Researcher: The target is protein p60 from Actinomycetota, possibly just one domain of it, and the binder is a nanobody.

Target sequence: MSRSSTRHAVSTKSSSNRSYSSSKPAAGGVLGIAASLSGIYYVYGGSTPAGFDCSGFTSYVFRQVGISLPRTAAGQQAAATRVSSPQPGDLVFFGYPAYHVGIYAGNGMMYDSPTTGKTTGLHKIWSSNVTYGRP

Starting nanobody: EVQLVESGGGLVQAGGSLRLFCAASGFTVSNHIMAWLRQAPGKRREWVALIFKNGITDYADSVKDRFTISRDNAKNTVSLQMNSLKPEDTAIYFCARYGSGHGPLWGQGTQVTVSS

Where do they meet?

Modeller: On a patch of short helices and loops, including target Ser36 to Ile40, Thr48 to Ala50, and Tyr60. All three CDRs take part, along with the binder's framework residues Leu37 and Trp47. Numbering is sequential along each chain, not an antibody scheme. The structures are models and the binding effects are estimates from them, with no experimental test.

Researcher: The first variant is Ser100→His in CDR3, where the serine grazes target Ser38.

Modeller: Predicted binding is essentially unchanged. Histidine only brushes target Ser38 and Gly39, so the starting design stays the baseline.

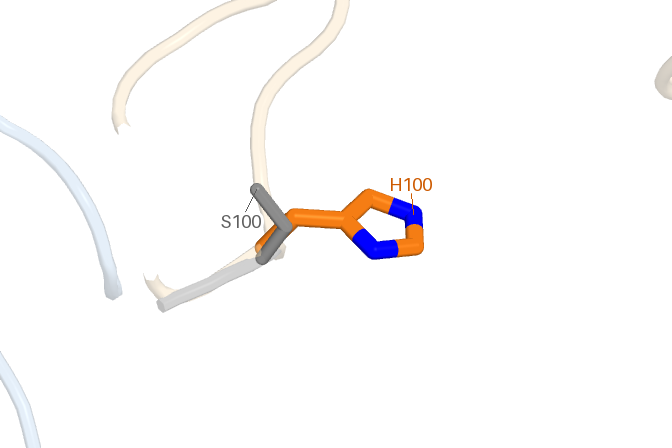
Ser100→His, with no target residue near enough to draw; close-ups show old side chains in gray, new ones in orange and target residues in blue. These views use one predicted model apiece and draw its polar contacts as dashes; only those that persist from model to model count as bonds in the text.

Researcher: What about Ile33→Ala in CDR1? The isoleucine rests against target Ser36 and Leu37.

Modeller: It is predicted to bind much more tightly and becomes the baseline. Alanine keeps only the Ser36 contact. Removing a bulky branched side chain probably lets the neighboring loops settle closer to the target.

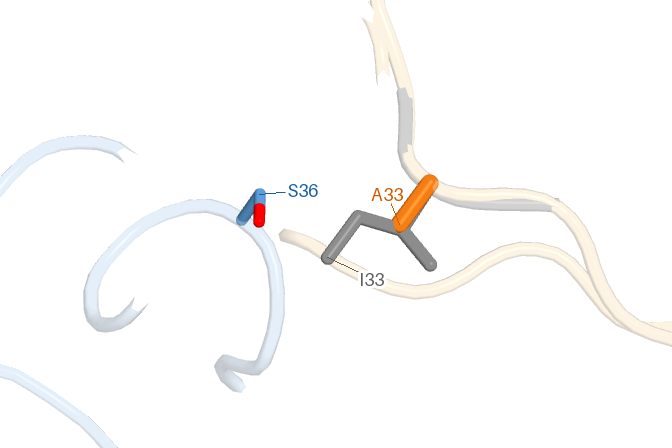
Ile33→Ala beside target Ser36, with the old binder laid onto the new pose.

Researcher: And Leu50→Phe in CDR2, which lightly touches target Leu37, Pro49 and Tyr60?

Modeller: That ranks far lower, with no reliable docking arrangement, and is dropped. The rigid ring may be too large for the space between those residues.

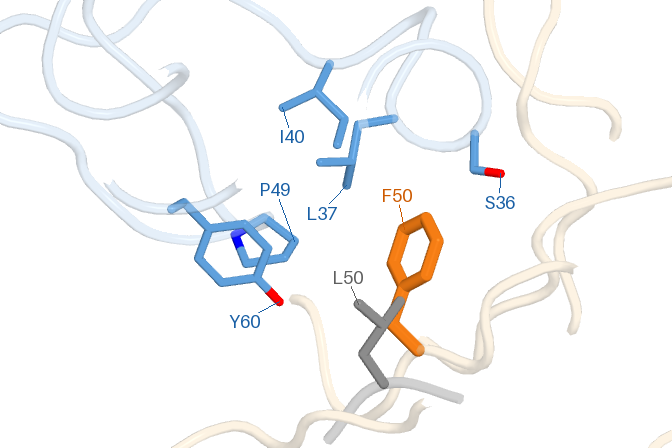
Leu50→Phe with target Ser36, Leu37, Ile40, Pro49 and Tyr60.

Researcher: Asn54 in CDR2 has no lasting contact with the target. What does Asn54→Ser do?

Modeller: It ranks level with the baseline, which stays. Serine finds no partner either. Elsewhere, binder Tyr98 loses its packing on target Leu37, and binder Gly99 its backbone hydrogen bond to target Ser36, at no evident cost.

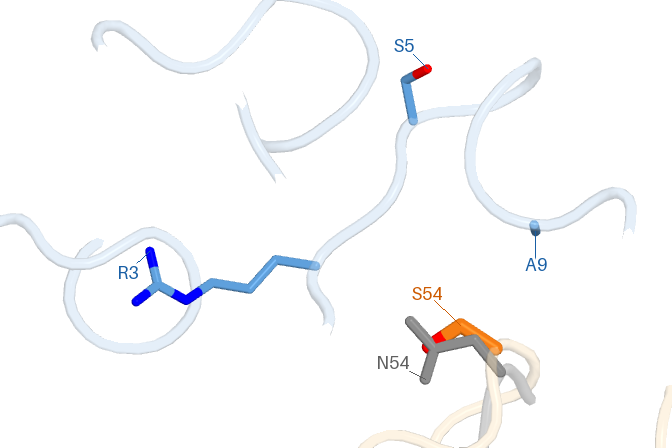
Asn54→Ser with target Arg3, Ser5 and Ala9.

Researcher: Now Lys53→Ser, Tyr98→Phe and Gly101→Ser together. Lys53 skims target Ser36, and Gly101 skims Thr119. Tyr98 lies against target Leu37, Ile40 and Pro49, hydrogen-bonding to the Pro49 backbone.

Modeller: The predicted effect is neutral, so none is kept. Phe98 retains the packing without the hydrogen bond, Ser53 brushes target Ala27, and Ser101 still skims Thr119. A salt bridge from binder Asp58 to target Arg63 also disappears. Opposing effects could be cancelling.

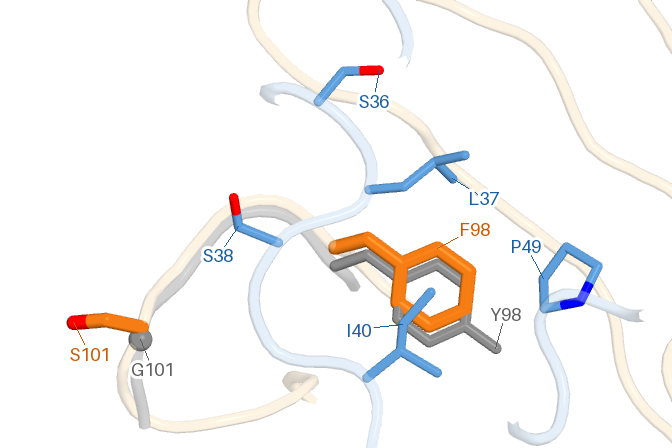
Tyr98→Phe and Gly101→Ser with target Ser36, Leu37, Ser38, Ile40 and Pro49.

Researcher: How does Pro104→Ala fare? That CDR3 proline just reaches target Gly39 and Tyr41.

Modeller: It outperforms the baseline in silico and replaces it. Ala104 forms a backbone-to-backbone hydrogen bond with target Gly39. Proline has no amide hydrogen and restricts the chain, so removing it plausibly allows this pairing.

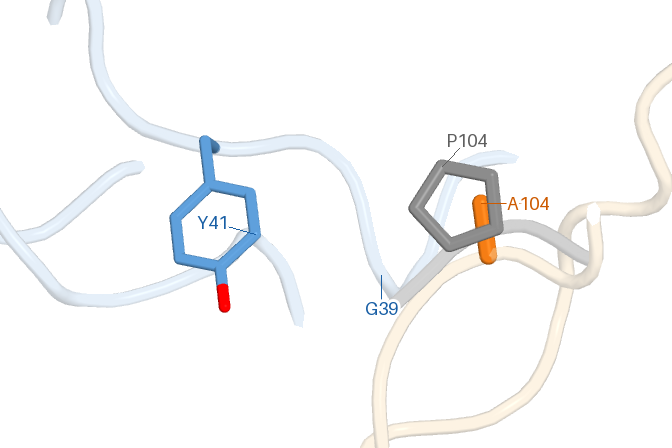
Pro104→Ala with target Gly39 and Tyr41.

Researcher: Take Ala33→Gln, Tyr98→His and Gly99→Leu. Ala33 sits on target Ser36, Tyr98 on Leu37, Ile40 and Pro49, and Gly99 pairs backbones with Ser36 and Ser38.

Modeller: This is a much poorer predicted binder, without a dependable pose, and is discarded. Crowding at 33 or 99, or a more polar ring at 98, could each be responsible.

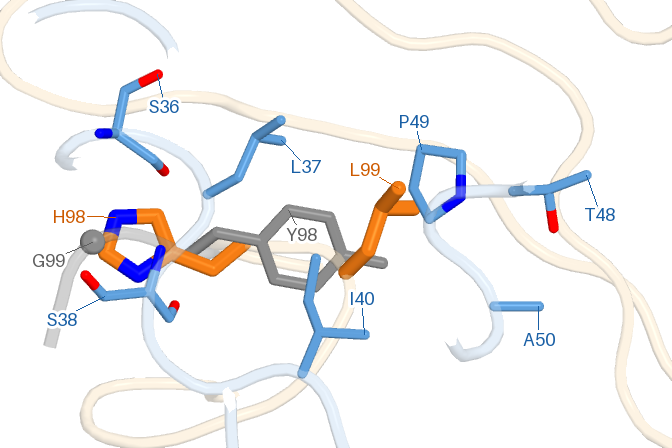
Tyr98→His and Gly99→Leu laid onto the earlier pose, with target Ser36 to Ser38, Ile40 and Thr48 to Ala50.

Researcher: And Asn31→Ser, at a CDR1 position with no persistent target contact?

Modeller: No real change is predicted, and the baseline stands. Serine also stays clear of the target.

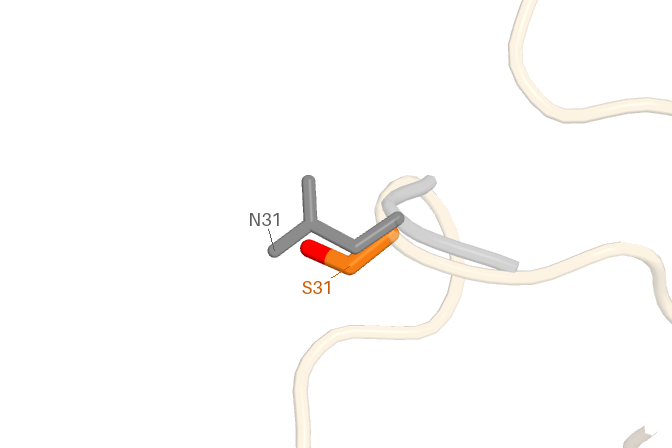
Asn31→Ser, with no target residue close enough to show.

Researcher: Back at the unengaged Asn54, what about Asn54→Leu?

Modeller: It ranks about the same and is not kept. The pose shifts, but leucine gains no stable contact, so its hydrophobic surface seems to go unused.

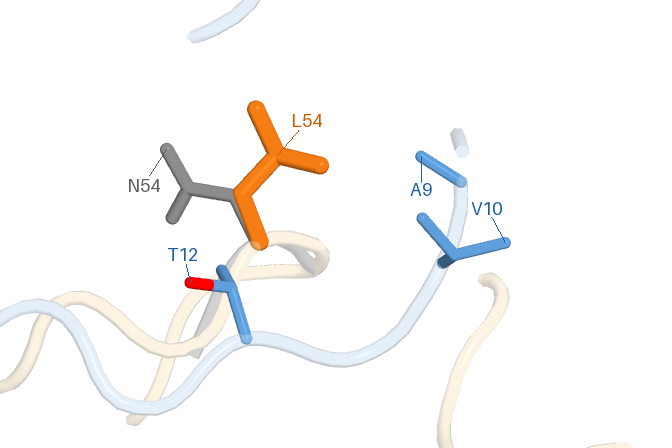
Asn54→Leu with target Ala9, Val10 and Thr12, the old binder laid onto the new pose.

Researcher: What happens with Gly99→Thr alone? The glycine's backbone bonds to target Ser36 and Ser38.

Modeller: It is predicted to bind far more weakly, so glycine stays. Threonine keeps the Ser38 bond but loses the Ser36 one. That bond also vanishes harmlessly with Asn54→Ser, so the likelier problem is that a branched side chain crowds the target or strains the loop.

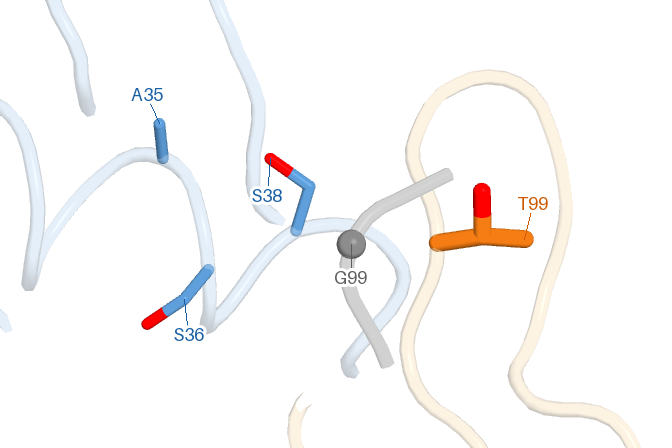
Gly99→Thr with target Ala35, Ser36 and Ser38.

Researcher: Consider Asn54→Ser, Ile56→Lys and Gly101→Ala. Neither CDR2 residue holds a contact, and Gly101 grazes target Ser38 and Thr119.

Modeller: The combination ranks higher, and all three enter the baseline. Lys56 packs against target Gln64 and hydrogen-bonds to it, as suits a long chain with a polar tip. Ser54 remains free, and Ala101 grazes the same residues as glycine. The lysine is a plausible contributor, but no variant isolates it.

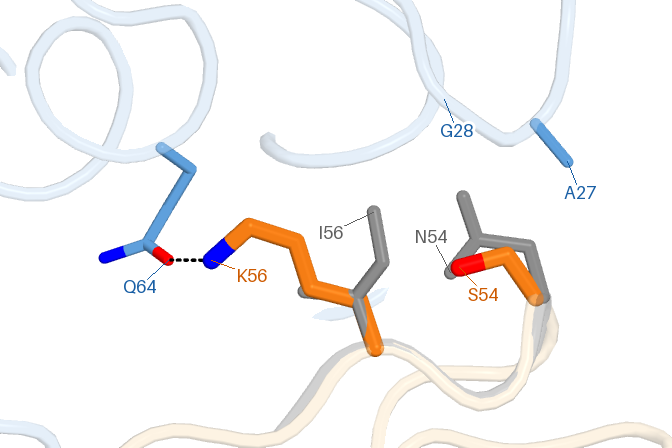
Ile56→Lys and Asn54→Ser with target Ala27, Gly28 and Gln64.

Researcher: And Tyr98→Phe by itself? Tyrosine still covers target Leu37, Ile40 and Pro49 and bonds to the Pro49 backbone.

Modeller: The two are comparable in silico, and tyrosine is retained. Phenylalanine preserves the packing and loses the hydrogen bond, suggesting that the ring matters more than the hydroxyl on this hydrophobic patch.

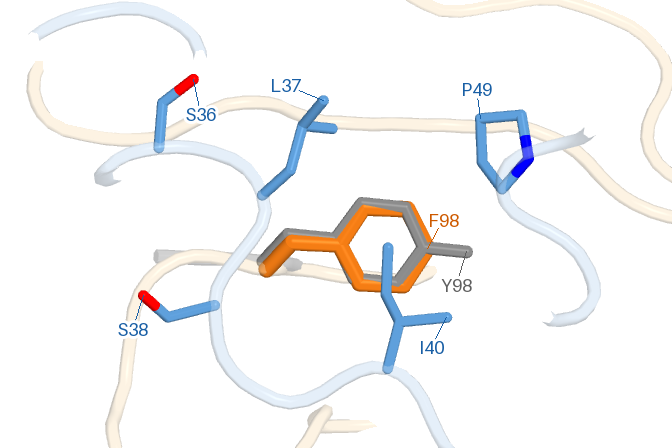
Tyr98→Phe with target Ser36, Leu37, Ser38, Ile40 and Pro49.

Researcher: What of Leu50→Val, Lys56→Arg and Gly99→Thr? Leu50 leans on target Pro49, Lys56 engages Gln64, and Gly99 pairs with Ser36 and Ser38.

Modeller: The variant badly underperforms in silico, has no convincing pose, and is set aside. Thr99 alone carries a large predicted penalty, so the other substitutions cannot be judged.

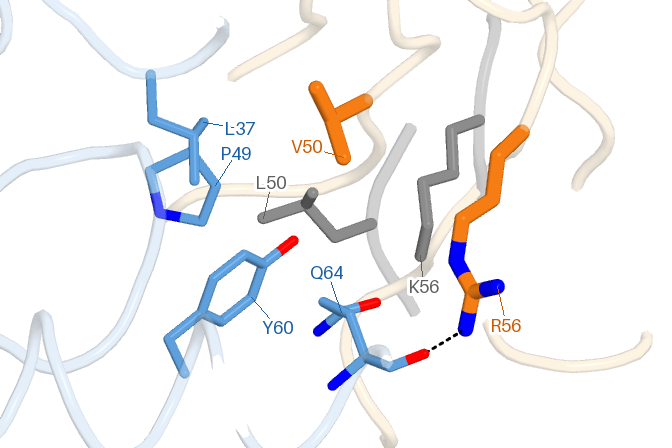
Lys56→Arg and Leu50→Val with target Leu37, Pro49, Tyr60 and Gln64.

Researcher: Then Lys56→Asn, Asp58→Trp and Gly99→Ser. Lys56 and Gly99 start with those same contacts. Asp58 hydrogen-bonds to target Tyr60 and Gln64 and forms a salt bridge with Arg63.

Modeller: Together they are expected to hurt greatly, and the baseline holds. No trustworthy pose emerges. Tryptophan puts bulk where a carboxylate meets polar partners, asparagine shortens the reach, and serine may crowd position 99, but their shares are unknown.

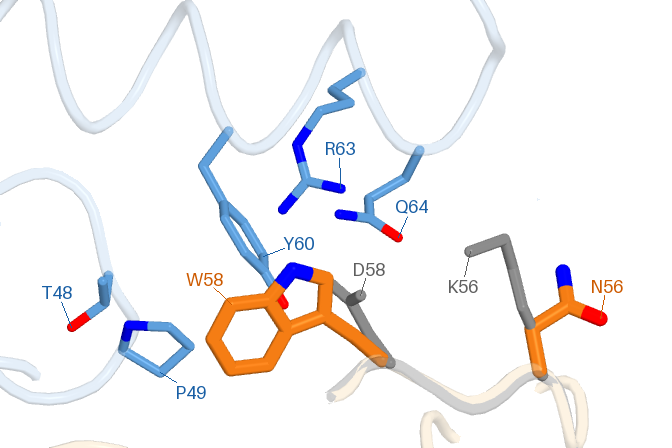
Asp58→Trp and Lys56→Asn laid onto the earlier pose, with target Thr48, Pro49, Tyr60, Arg63 and Gln64.

Researcher: How about Ser100→Glu, where serine glances off target Ser38 and Gly39?

Modeller: It is expected neither to help nor to hurt, so serine stays. Glutamate makes the same faint contacts, while the backbone of binder Ala101 gains a hydrogen bond to target Thr119. As with histidine, this side chain seems peripheral.

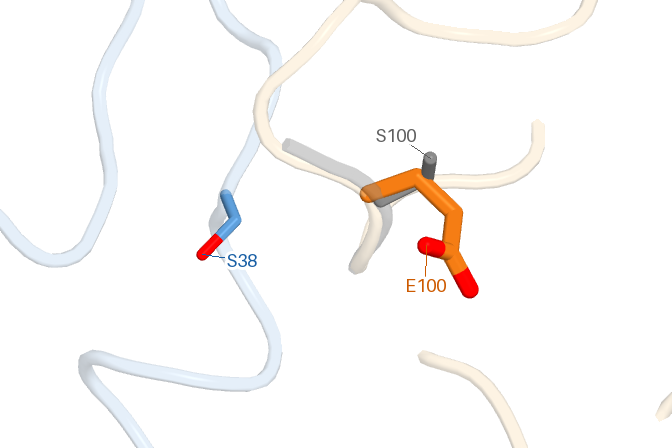
Ser100→Glu with target Ser38.

Researcher: And Phe52→His in CDR2? The phenyl ring packs against target Ile33, Leu37 and Gln64.

Modeller: It ties in the ranking and is not adopted. Histidine packs on Gln64 and hydrogen-bonds to it, but gives up the hydrophobic contacts, and binder Lys56 loses its hold on Gln64. The gains and losses may balance.

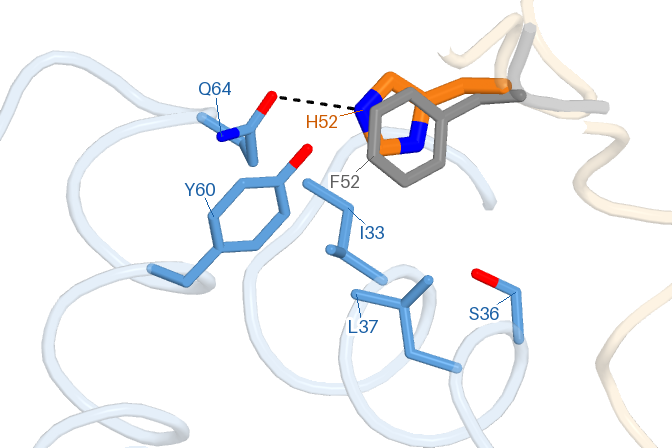
Phe52→His with target Ile33, Ser36, Leu37, Tyr60 and Gln64.

Researcher: What about Ala33→Gly, Phe52→Tyr and Gly99→Leu? Ala33 touches target Ser36, Phe52 has the packing just described, and Gly99 bonds to Ser36 and Ser38.

Modeller: It ranks far below the baseline, lacks a credible pose, and is rejected. Leu99 is a suspect, since every variant replacing that glycine fares much worse, though the other substitutions could contribute.

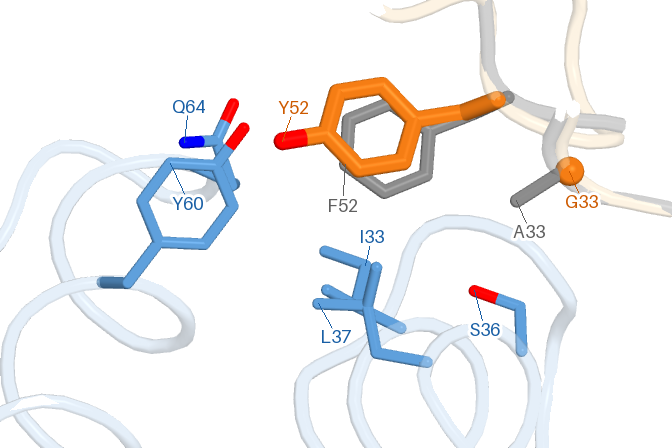
Phe52→Tyr and Ala33→Gly laid onto the earlier pose, with target Ile33, Ser36, Leu37, Tyr60 and Gln64.

Researcher: And Ala33→Asp alone, replacing the methyl that rests on target Ser36?

Modeller: Much weaker binding is predicted, with no settled pose, so alanine stays. Aspartate probably forces both bulk and a poorly solvated charge into a tight spot.

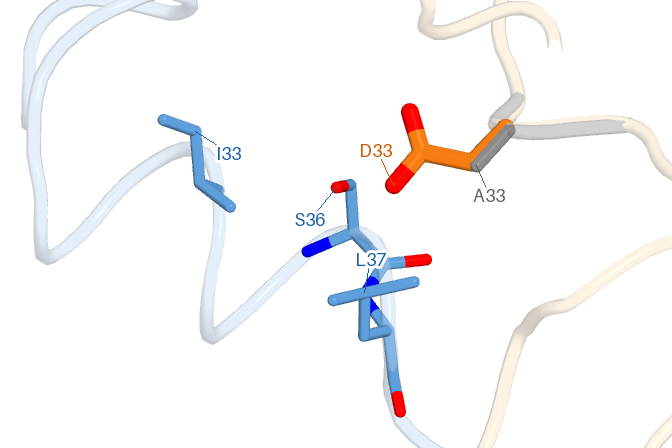
Ala33→Asp laid onto the earlier pose, with target Ile33, Ser36 and Leu37.

Researcher: Which design is best overall?

Modeller: The one carrying Ile33→Ala, Asn54→Ser, Ile56→Lys, Gly101→Ala and Pro104→Ala. It ranks far above the start, and its interface is modelled with confidence.

Final nanobody: EVQLVESGGGLVQAGGSLRLFCAASGFTVSNHAMAWLRQAPGKRREWVALIFKSGKTDYADSVKDRFTISRDNAKNTVSLQMNSLKPEDTAIYFCARYGSAHGALWGQGTQVTVSS

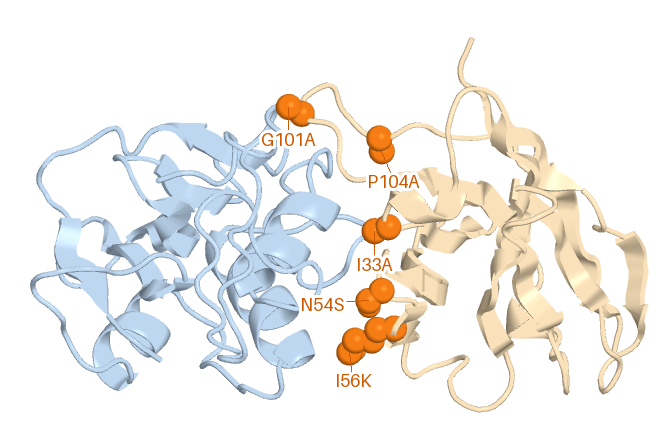
The whole final complex, target in pale blue and binder in pale orange, with side chains that differ from the start as orange spheres.

Researcher: So what does this target want from a binder?

Modeller: The predictions favor a close approach to target Ser36 through Gly39: alanine at binder position 33, glycine at 99, and alanine rather than proline at 104, with the latter two pairing backbone to backbone. They favor an aromatic ring at 98, either tyrosine or phenylalanine, over target Leu37, Ile40 and Pro49, supported by binder Leu37, Trp47 and Leu50 along target Thr48 to Ala50.

Near target Tyr60, Arg63 and Gln64, the best model uses binder Asp58 and Lys56 as polar partners, though neither is tested alone, and position 52 accepts phenylalanine or histidine. Binder positions 31, 54 and 100 tolerate the substitutions tried. The predictions argue against bulk or negative charge at 33, phenylalanine at 50, and threonine, or probably any side chain, at 99.